The binder covers a patch of holo-[acyl-carrier-protein] synthase from Acididesulfobacter where several helices flank an exposed loop, presenting a mix of aromatic, aliphatic and charged side chains.

Target sequence: MISGIGIDIVGVERIKYLVETYGDRFLNRVFSLTELNNIYKIKNKSNIEQKIAGFFAAKEAFLKSLHIGLFSIPLNCIAVYNKQSGAPFLFIDDKIKKFILDTYNIKIGTINLSISHDNGLAIATVIIENT

Starting design, an 82-residue minibinder: MKFFDFSLSYAVNKIKKNAKSKHPIGIENLDYFIDMAIDSMDKKELKELIPELEKLVKNPKYSEEAKKVLKEGIEAIKKELQ

Folding the sequences together gives this model.
Amino acid sequence: MISGIGIDIVGVERIKYLVETYGDRFLNRVFSLTELNNIYKIKNKSNIEQKIAGFFAAKEAFLKSLHIGLFSIPLNCIAVYNKQSGAPFLFIDDKIKKFILDTYNIKIGTINLSISHDNGLAIATVIIENT
Amino acid sequence: MKFFDFSLSYAVNKIKKNAKSKHPIGIENLDYFIDMAIDSMDKKELKELIPELEKLVKNPKYSEEAKKVLKEGIEAIKKELQ
């Protein structure tokens, strides 16, 4: 059963501005250390900003799928990784899932994520499935 | 352009919710959000946040751990305003 859906669009130019202006202050607030290590393996700078925009859109779409606002949990607790296939997936630690259940009365089942890029925009869709 | 755009009332509401939390993660989120407020709010907004945090520090319903984080947050805001 689908229990939630979220969509978000992020402009790559907004990410470029935030990275150039705030650098690591911005990045460390939004991303886990593991996410940043993976992002920094990308050699082309414009591809880095595109990836950041997609991951940021994914985190926003996740919050929207639960109907909770920005900063209901730290953004760097919402991790986005890639499978061997290259497909993105969202990971939420069990401690964070329990916090969300206890604080917001929301149960998180299966998290489905898709990210697309076109024309300087990143779009992410999150679908939550509960049994 | 700020990191994120949010109102003073939104910030106070989020701080109150996390200060009430029974979870250690709620106390960590309280600290995280105060840092985000410092990074996102202008100096006028930060000046207005201080008395709101001081009210929470004085409220006996919050834990001593939450009050410690709030006091440290007030000092960090004051440093930012220098």

All structures and outcomes here are computed, with nothing measured in the laboratory. Each round edits the binder and compares the result with the best design so far.

## Round 1

Do Y10→N, I15→M and M36→L together compromise binding? They don't; they are predicted to strengthen it, and all three carry forward. In the binder's first helix, N10 gives up tyrosine's hydrogen bond to the backbone of target L70, while position 15 stays without a lasting contact. In the second helix, L36 keeps methionine's contact with target F71 but leaves R29. No single edit can take the credit.

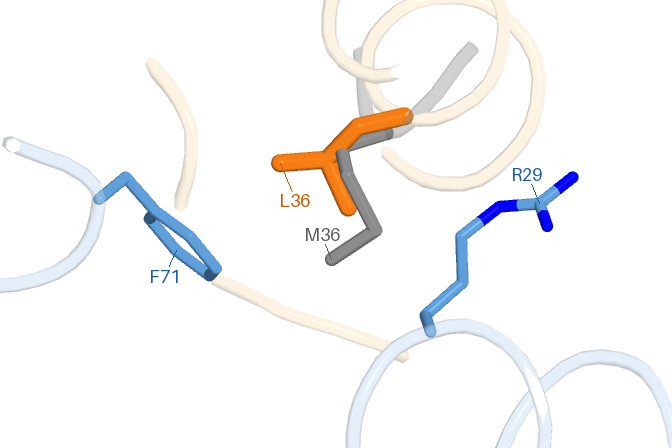
M36→L beside target R29 and F71, with the old side chain gray, the new one orange and target residues blue. The close-ups each come from a single predicted structure, whose polar contacts are dashed; the text counts only contacts that most of the models share.

## Round 2

Is F4→Y likely to gain or lose affinity? It is predicted to lose affinity, so F4 stays. This loop residue nestles among target F26, V30, F56, F71 and L75, and tyrosine loses touch with F26 and V30. Its hydroxyl probably suits such oily surroundings poorly.

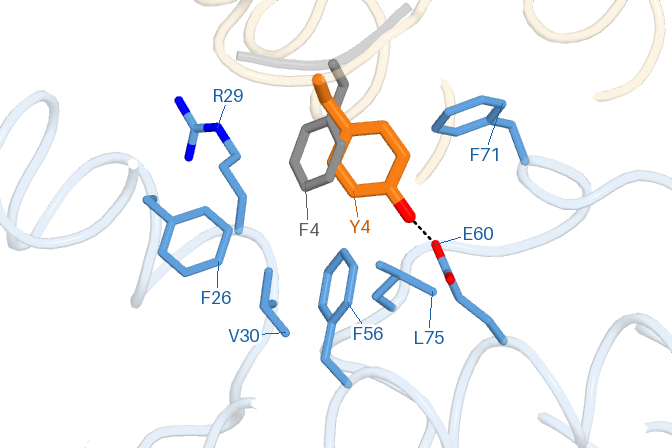
F4→Y among target F26, V30, F56, F71 and L75.

## Round 3

True or false: L36→K strengthens binding? False; predicted binding gets far weaker, and L36 stays. Leucine rests against target F71, whereas the lysine variant cannot be placed reliably. A positive charge may be unwelcome between that ring and target R29.

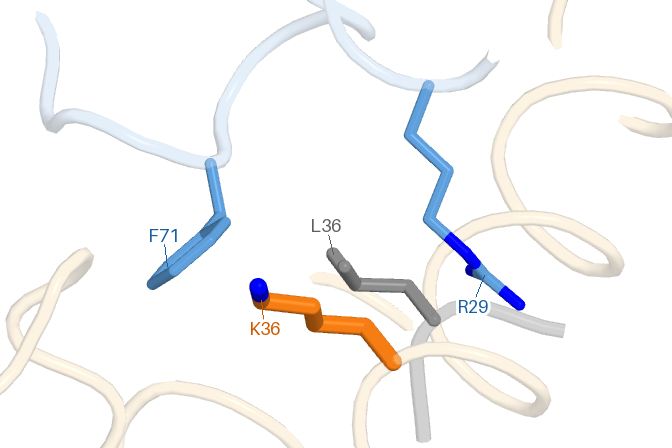
L36→K near target R29 and F71.

## Round 4

Does K14→Y compromise binding? No, predicted binding is about the same, and the edit is not kept. From the first helix, both side chains lie against target F71 and S72, so the ring finds no new partner.

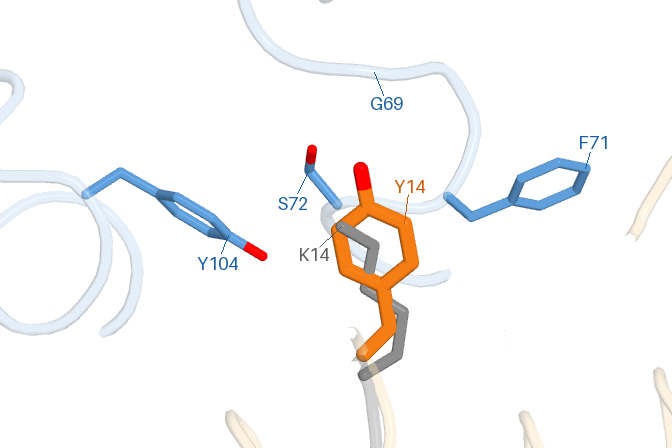
K14→Y near target G69, F71, S72 and Y104.

## Round 5

Would K2→E, N10→T and D39→H together gain or lose affinity? A large loss is predicted, and all are dropped. Position 2, in the opening loop, goes from grazing the target to no stable contact, while T10 picks up target F71. In the second helix, H39 still touches target R25 but forfeits aspartate's salt bridges to R25 and R29. That is a plausible cause, though it is not isolated.

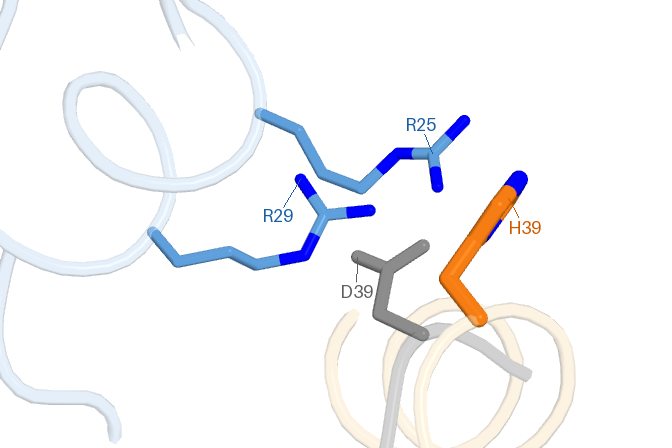
D39→H beside target R25 and R29.

## Round 6

True or false: Y32→F strengthens binding? False; predicted binding is far weaker, so Y32 remains. This second-helix tyrosine lies against target R29, P74 and N76 and hydrogen-bonds to the backbone of R29 and L75. With only its hydroxyl removed, the model finds no convincing placement, suggesting that these bonds anchor the binder.

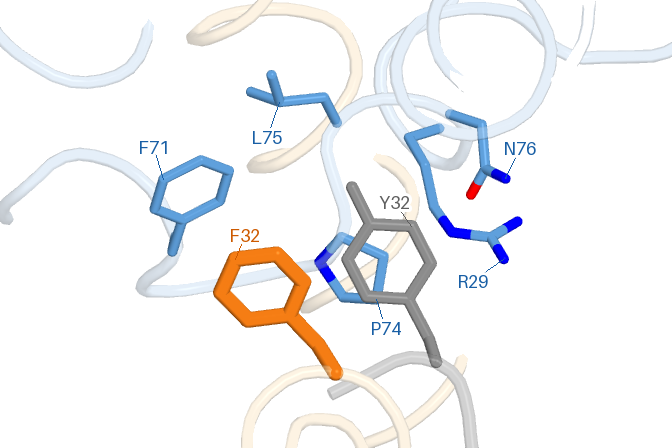
Y32→F, laid onto the earlier pose, near target R29, P74, L75 and N76.

## Round 7

Does F6→I compromise binding? Yes, the model predicts weaker binding, and F6 is retained. Isoleucine keeps this loop position's contact with target F71 and adds L70, but binder F4 slips away from target F26 and V30. The ring may help to seat its neighbour.

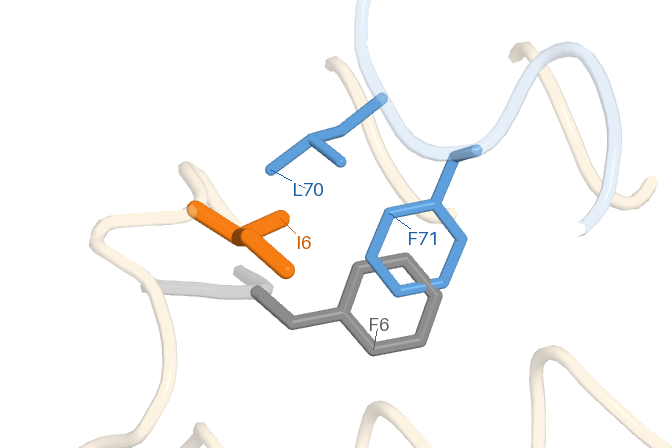
F6→I beside target L70 and F71.

## Round 8

Are M1→Q, H23→F and I25→N together likely to gain or lose affinity? They are expected to lose a great deal, and none is kept. Beforehand, M1 touches target R14, Y17 and L18, loop residue H23 hydrogen-bonds to target D102, and I25, in the second helix, meets target I96 and F99. The variant has no dependable pose. Making the oily I25 polar could be costly, but the effects cannot be separated.

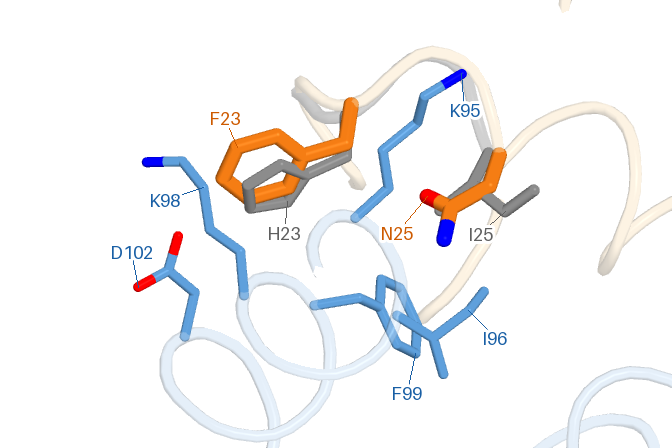
H23→F and I25→N, laid onto the earlier pose, near target I96, F99 and D102.

## Round 9

True or false: L36→V strengthens binding? False; computed binding gets weaker, so leucine stays. Valine still reaches target F71, but binder F4 loses target F26. Shorter and less comfortable in a helix, valine may fill this space less well.

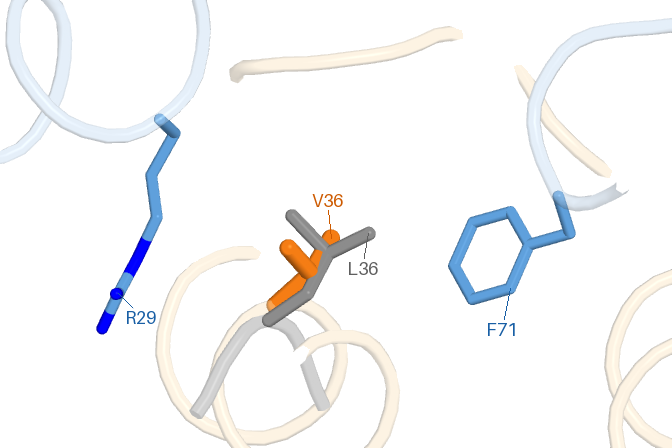
L36→V near target R29 and F71.

## Round 10

Does K14→E compromise binding? It doesn't; it strengthens predicted binding and joins the best design so far. Lysine merely rests on target F71 and S72, whereas glutamate hydrogen-bonds to the backbone of G69, F71 and S72. Its carboxylate probably accepts bonds from the loop's NH groups, which lysine cannot do and tyrosine does not do here.

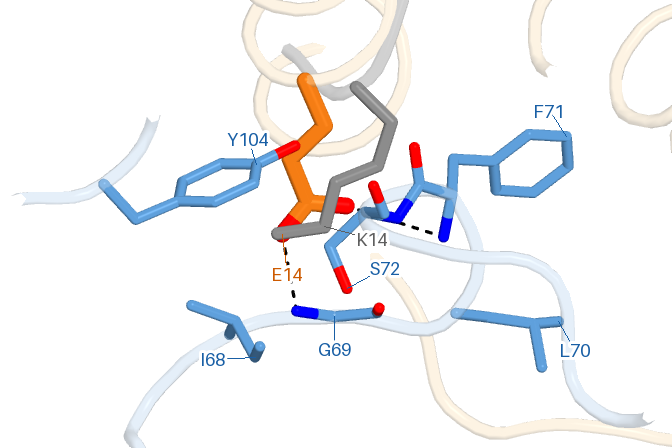
K14→E along target G69, F71 and S72, with the old binder laid onto the new pose.

## Round 11

Is F33→Q likely to gain or lose affinity? A large loss is predicted, and F33 stays. This second-helix ring spans target F71, S72, I73 and P74, while glutamine reaches only F71. A new hydrogen bond to that residue's backbone apparently cannot replace the broad nonpolar cover.

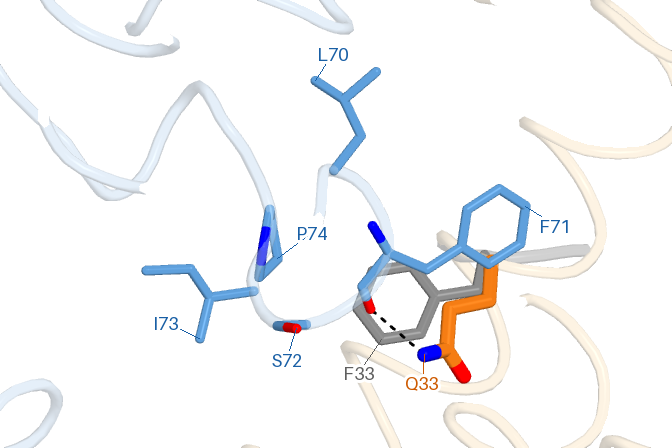
F33→Q beside target F71, S72, I73 and P74.

## Round 12

True or false: H23→D strengthens binding? True, predicted binding improves, and D23 carries forward. Histidine touches target K98, F99 and D102, hydrogen-bonding to the last, while aspartate keeps only F99. Binder N18 also gains contact with F99, but the contacts do not really explain the improvement.

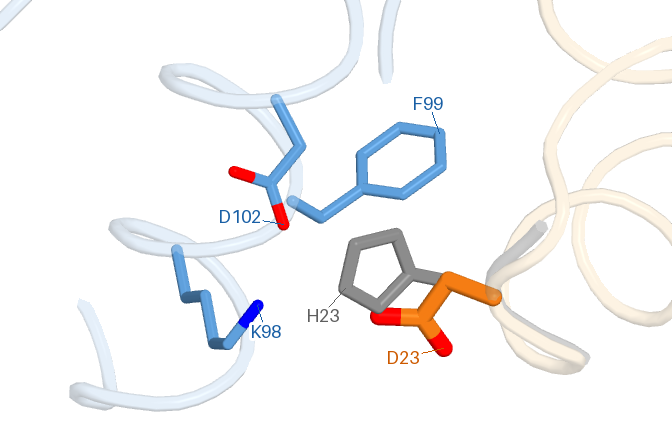
H23→D near target K98, F99 and D102.

## Round 13

Do F6→L, N18→A and L36→K together compromise binding? Yes, severely in the prediction, and all are discarded. F6 and L36 both cover target L70 and F71, and N18, in the first helix, hydrogen-bonds to target Y104 and the S72 backbone. The variant cannot be positioned with confidence. L36→K has this effect alone, so little can be learned about the other edits.

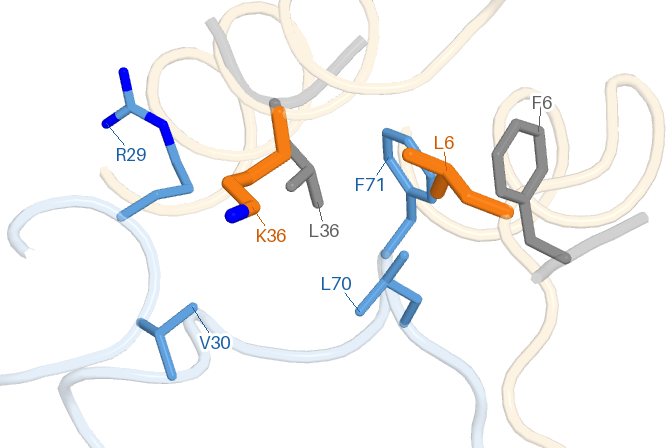
L36→K and F6→L, laid onto the earlier pose, near target R29, L70 and F71.

## Round 14

Would E14→D, N29→M and A37→L together gain or lose affinity? They are predicted to lose it, and none is kept. D14 still bonds to the backbone of target F71, but no longer to G69 or S72. In the second helix, M29 adds target I73 and F99 to asparagine's contact with P74, and L37 touches F71 as alanine does. Aspartate may be too short, though the other edits could contribute.

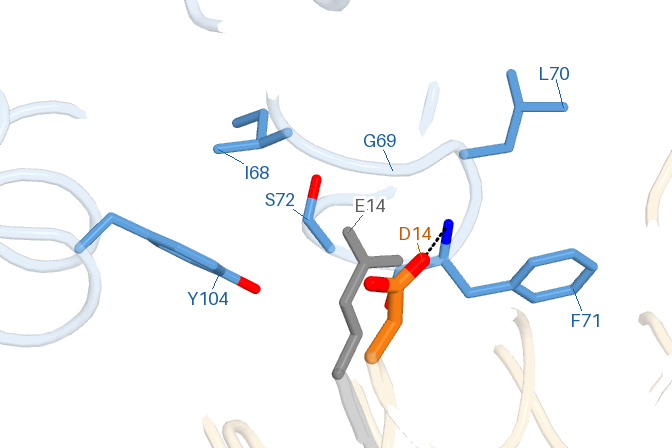
E14→D along target G69, F71 and S72.

## Round 15

True or false: K2→R strengthens binding? False; predicted binding is essentially unchanged, and K2 stays. Both residues hydrogen-bond to target R14 through their own backbone, which the swap leaves intact.

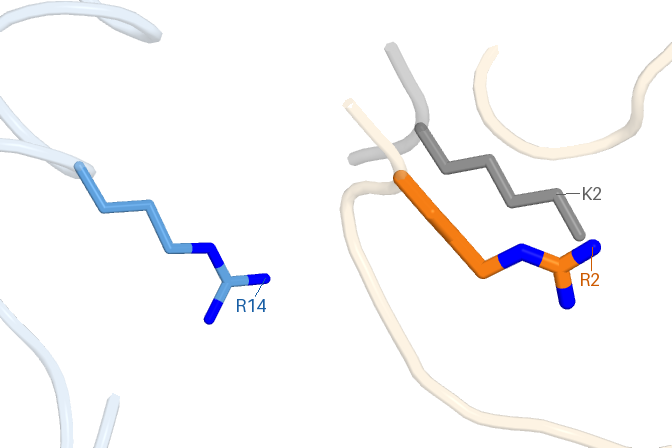
K2→R beside target R14.

## Round 16

Does M1→R compromise binding? Yes, predicted binding weakens, so M1 remains. Methionine only brushes target R14, Y17 and Y22, and arginine holds no lasting contact. Nearby, binder F3 and F4 lose target L18 and L70 respectively, so the cost may be indirect.

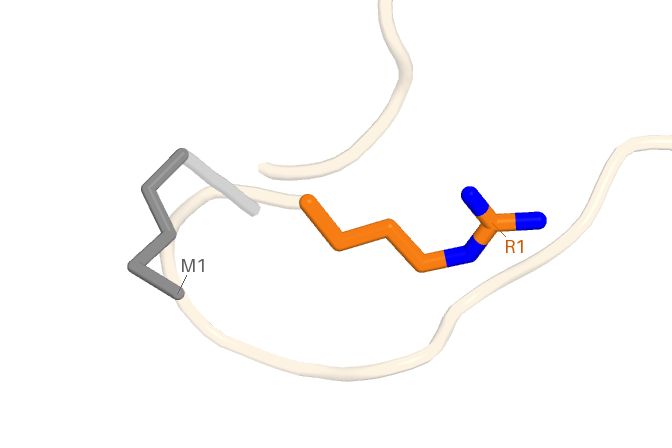
M1→R, with the old binder laid onto the new pose and no target residue close enough to draw.

## Round 17

Is A37→Y likely to gain or lose affinity? It is expected to lose heavily, and alanine stays. Both residues touch target F71, but with tyrosine, binder E14 loses its bond to target S72 and binder L36 leaves target L70. The bulky ring probably crowds the fit around the loop.

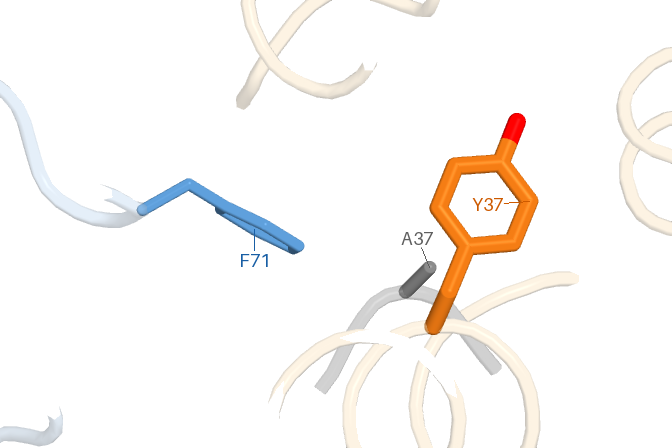
A37→Y beside target F71.

## Round 18

True or false: L36→Y strengthens binding? False; modelled binding gets weaker, and L36 is retained. Leucine now touches target R29, L70 and F71, and tyrosine loses L70. Taken with lysine and valine, this suggests a site suited to a medium-sized nonpolar side chain.

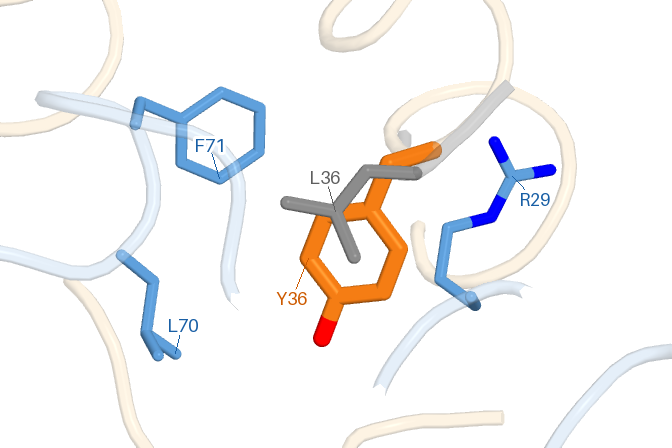
L36→Y near target R29, L70 and F71.

## Round 19

Does P51→K compromise binding? It doesn't; predicted binding strengthens, and the edit is kept. Neither residue, in the binder's third helix, makes a lasting contact with the target. Elsewhere, binder S21 gains target T103 and binder N18 loses target F99. Replacing proline may steady the helix, but the contacts leave the gain unexplained.

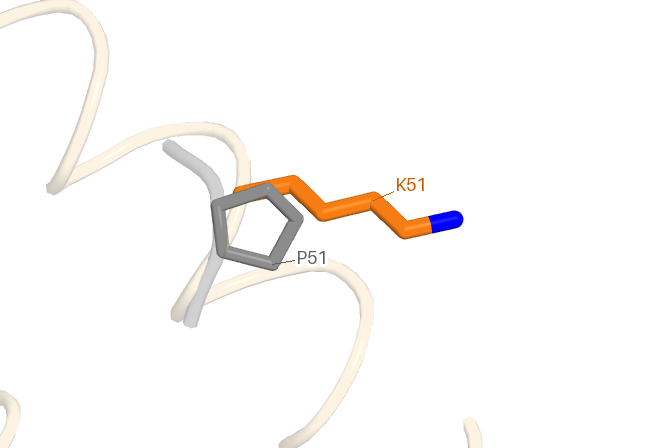
P51→K, with no target residue close enough to draw.

## What does this target want from a binder?

The best design overall carries Y10→N, K14→E, I15→M, H23→D, M36→L and P51→K. It is predicted to bind far better than the start, with a confidently modelled interface.

Final sequence: MKFFDFSLSNAVNEMKKNAKSKDPIGIENLDYFIDLAIDSMDKKELKELIKELEKLVKNPKYSEEAKKVLKEGIEAIKKELQ

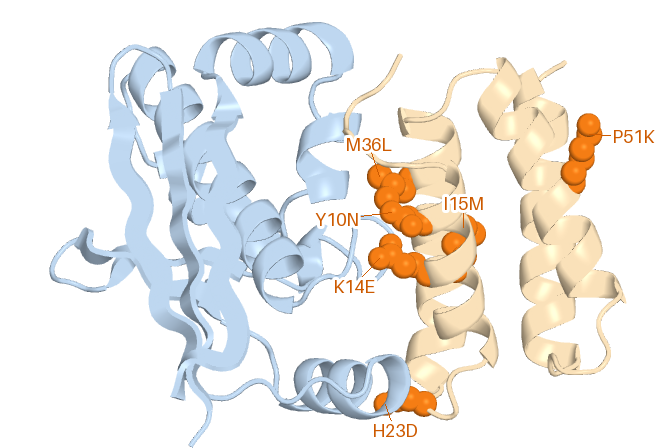
The whole final complex, with the target pale blue, the binder pale orange and side chains that differ from the start as orange spheres.

The predictions favor a snug nonpolar surround for the target's loop at L70 and F71, built from phenylalanines at binder positions 6 and 33, leucine at 36 and a small residue at 37. Binder F4 fills the neighbouring oily site by target V30, F56 and L75.

They also favor polar groups that reach the target's backbone: glutamate at 14 for G69, F71 and S72, and tyrosine at 32 for R29 and L75. Binder D39 pairs with target R25 and R29, N18 bonds to target S72 and Y104, and I25 covers target F99, although none of these is tested alone. Aspartate at 23 and lysine at 51 are favored for less obvious reasons, the former despite lying near target D102, which shares its charge.

The predictions argue most strongly against lysine at 36, glutamine at 33, a bulky ring at 37 and removing the hydroxyl at 32. They also disfavor a hydroxyl at 4, arginine at 1, isoleucine at 6, and valine or tyrosine at 36.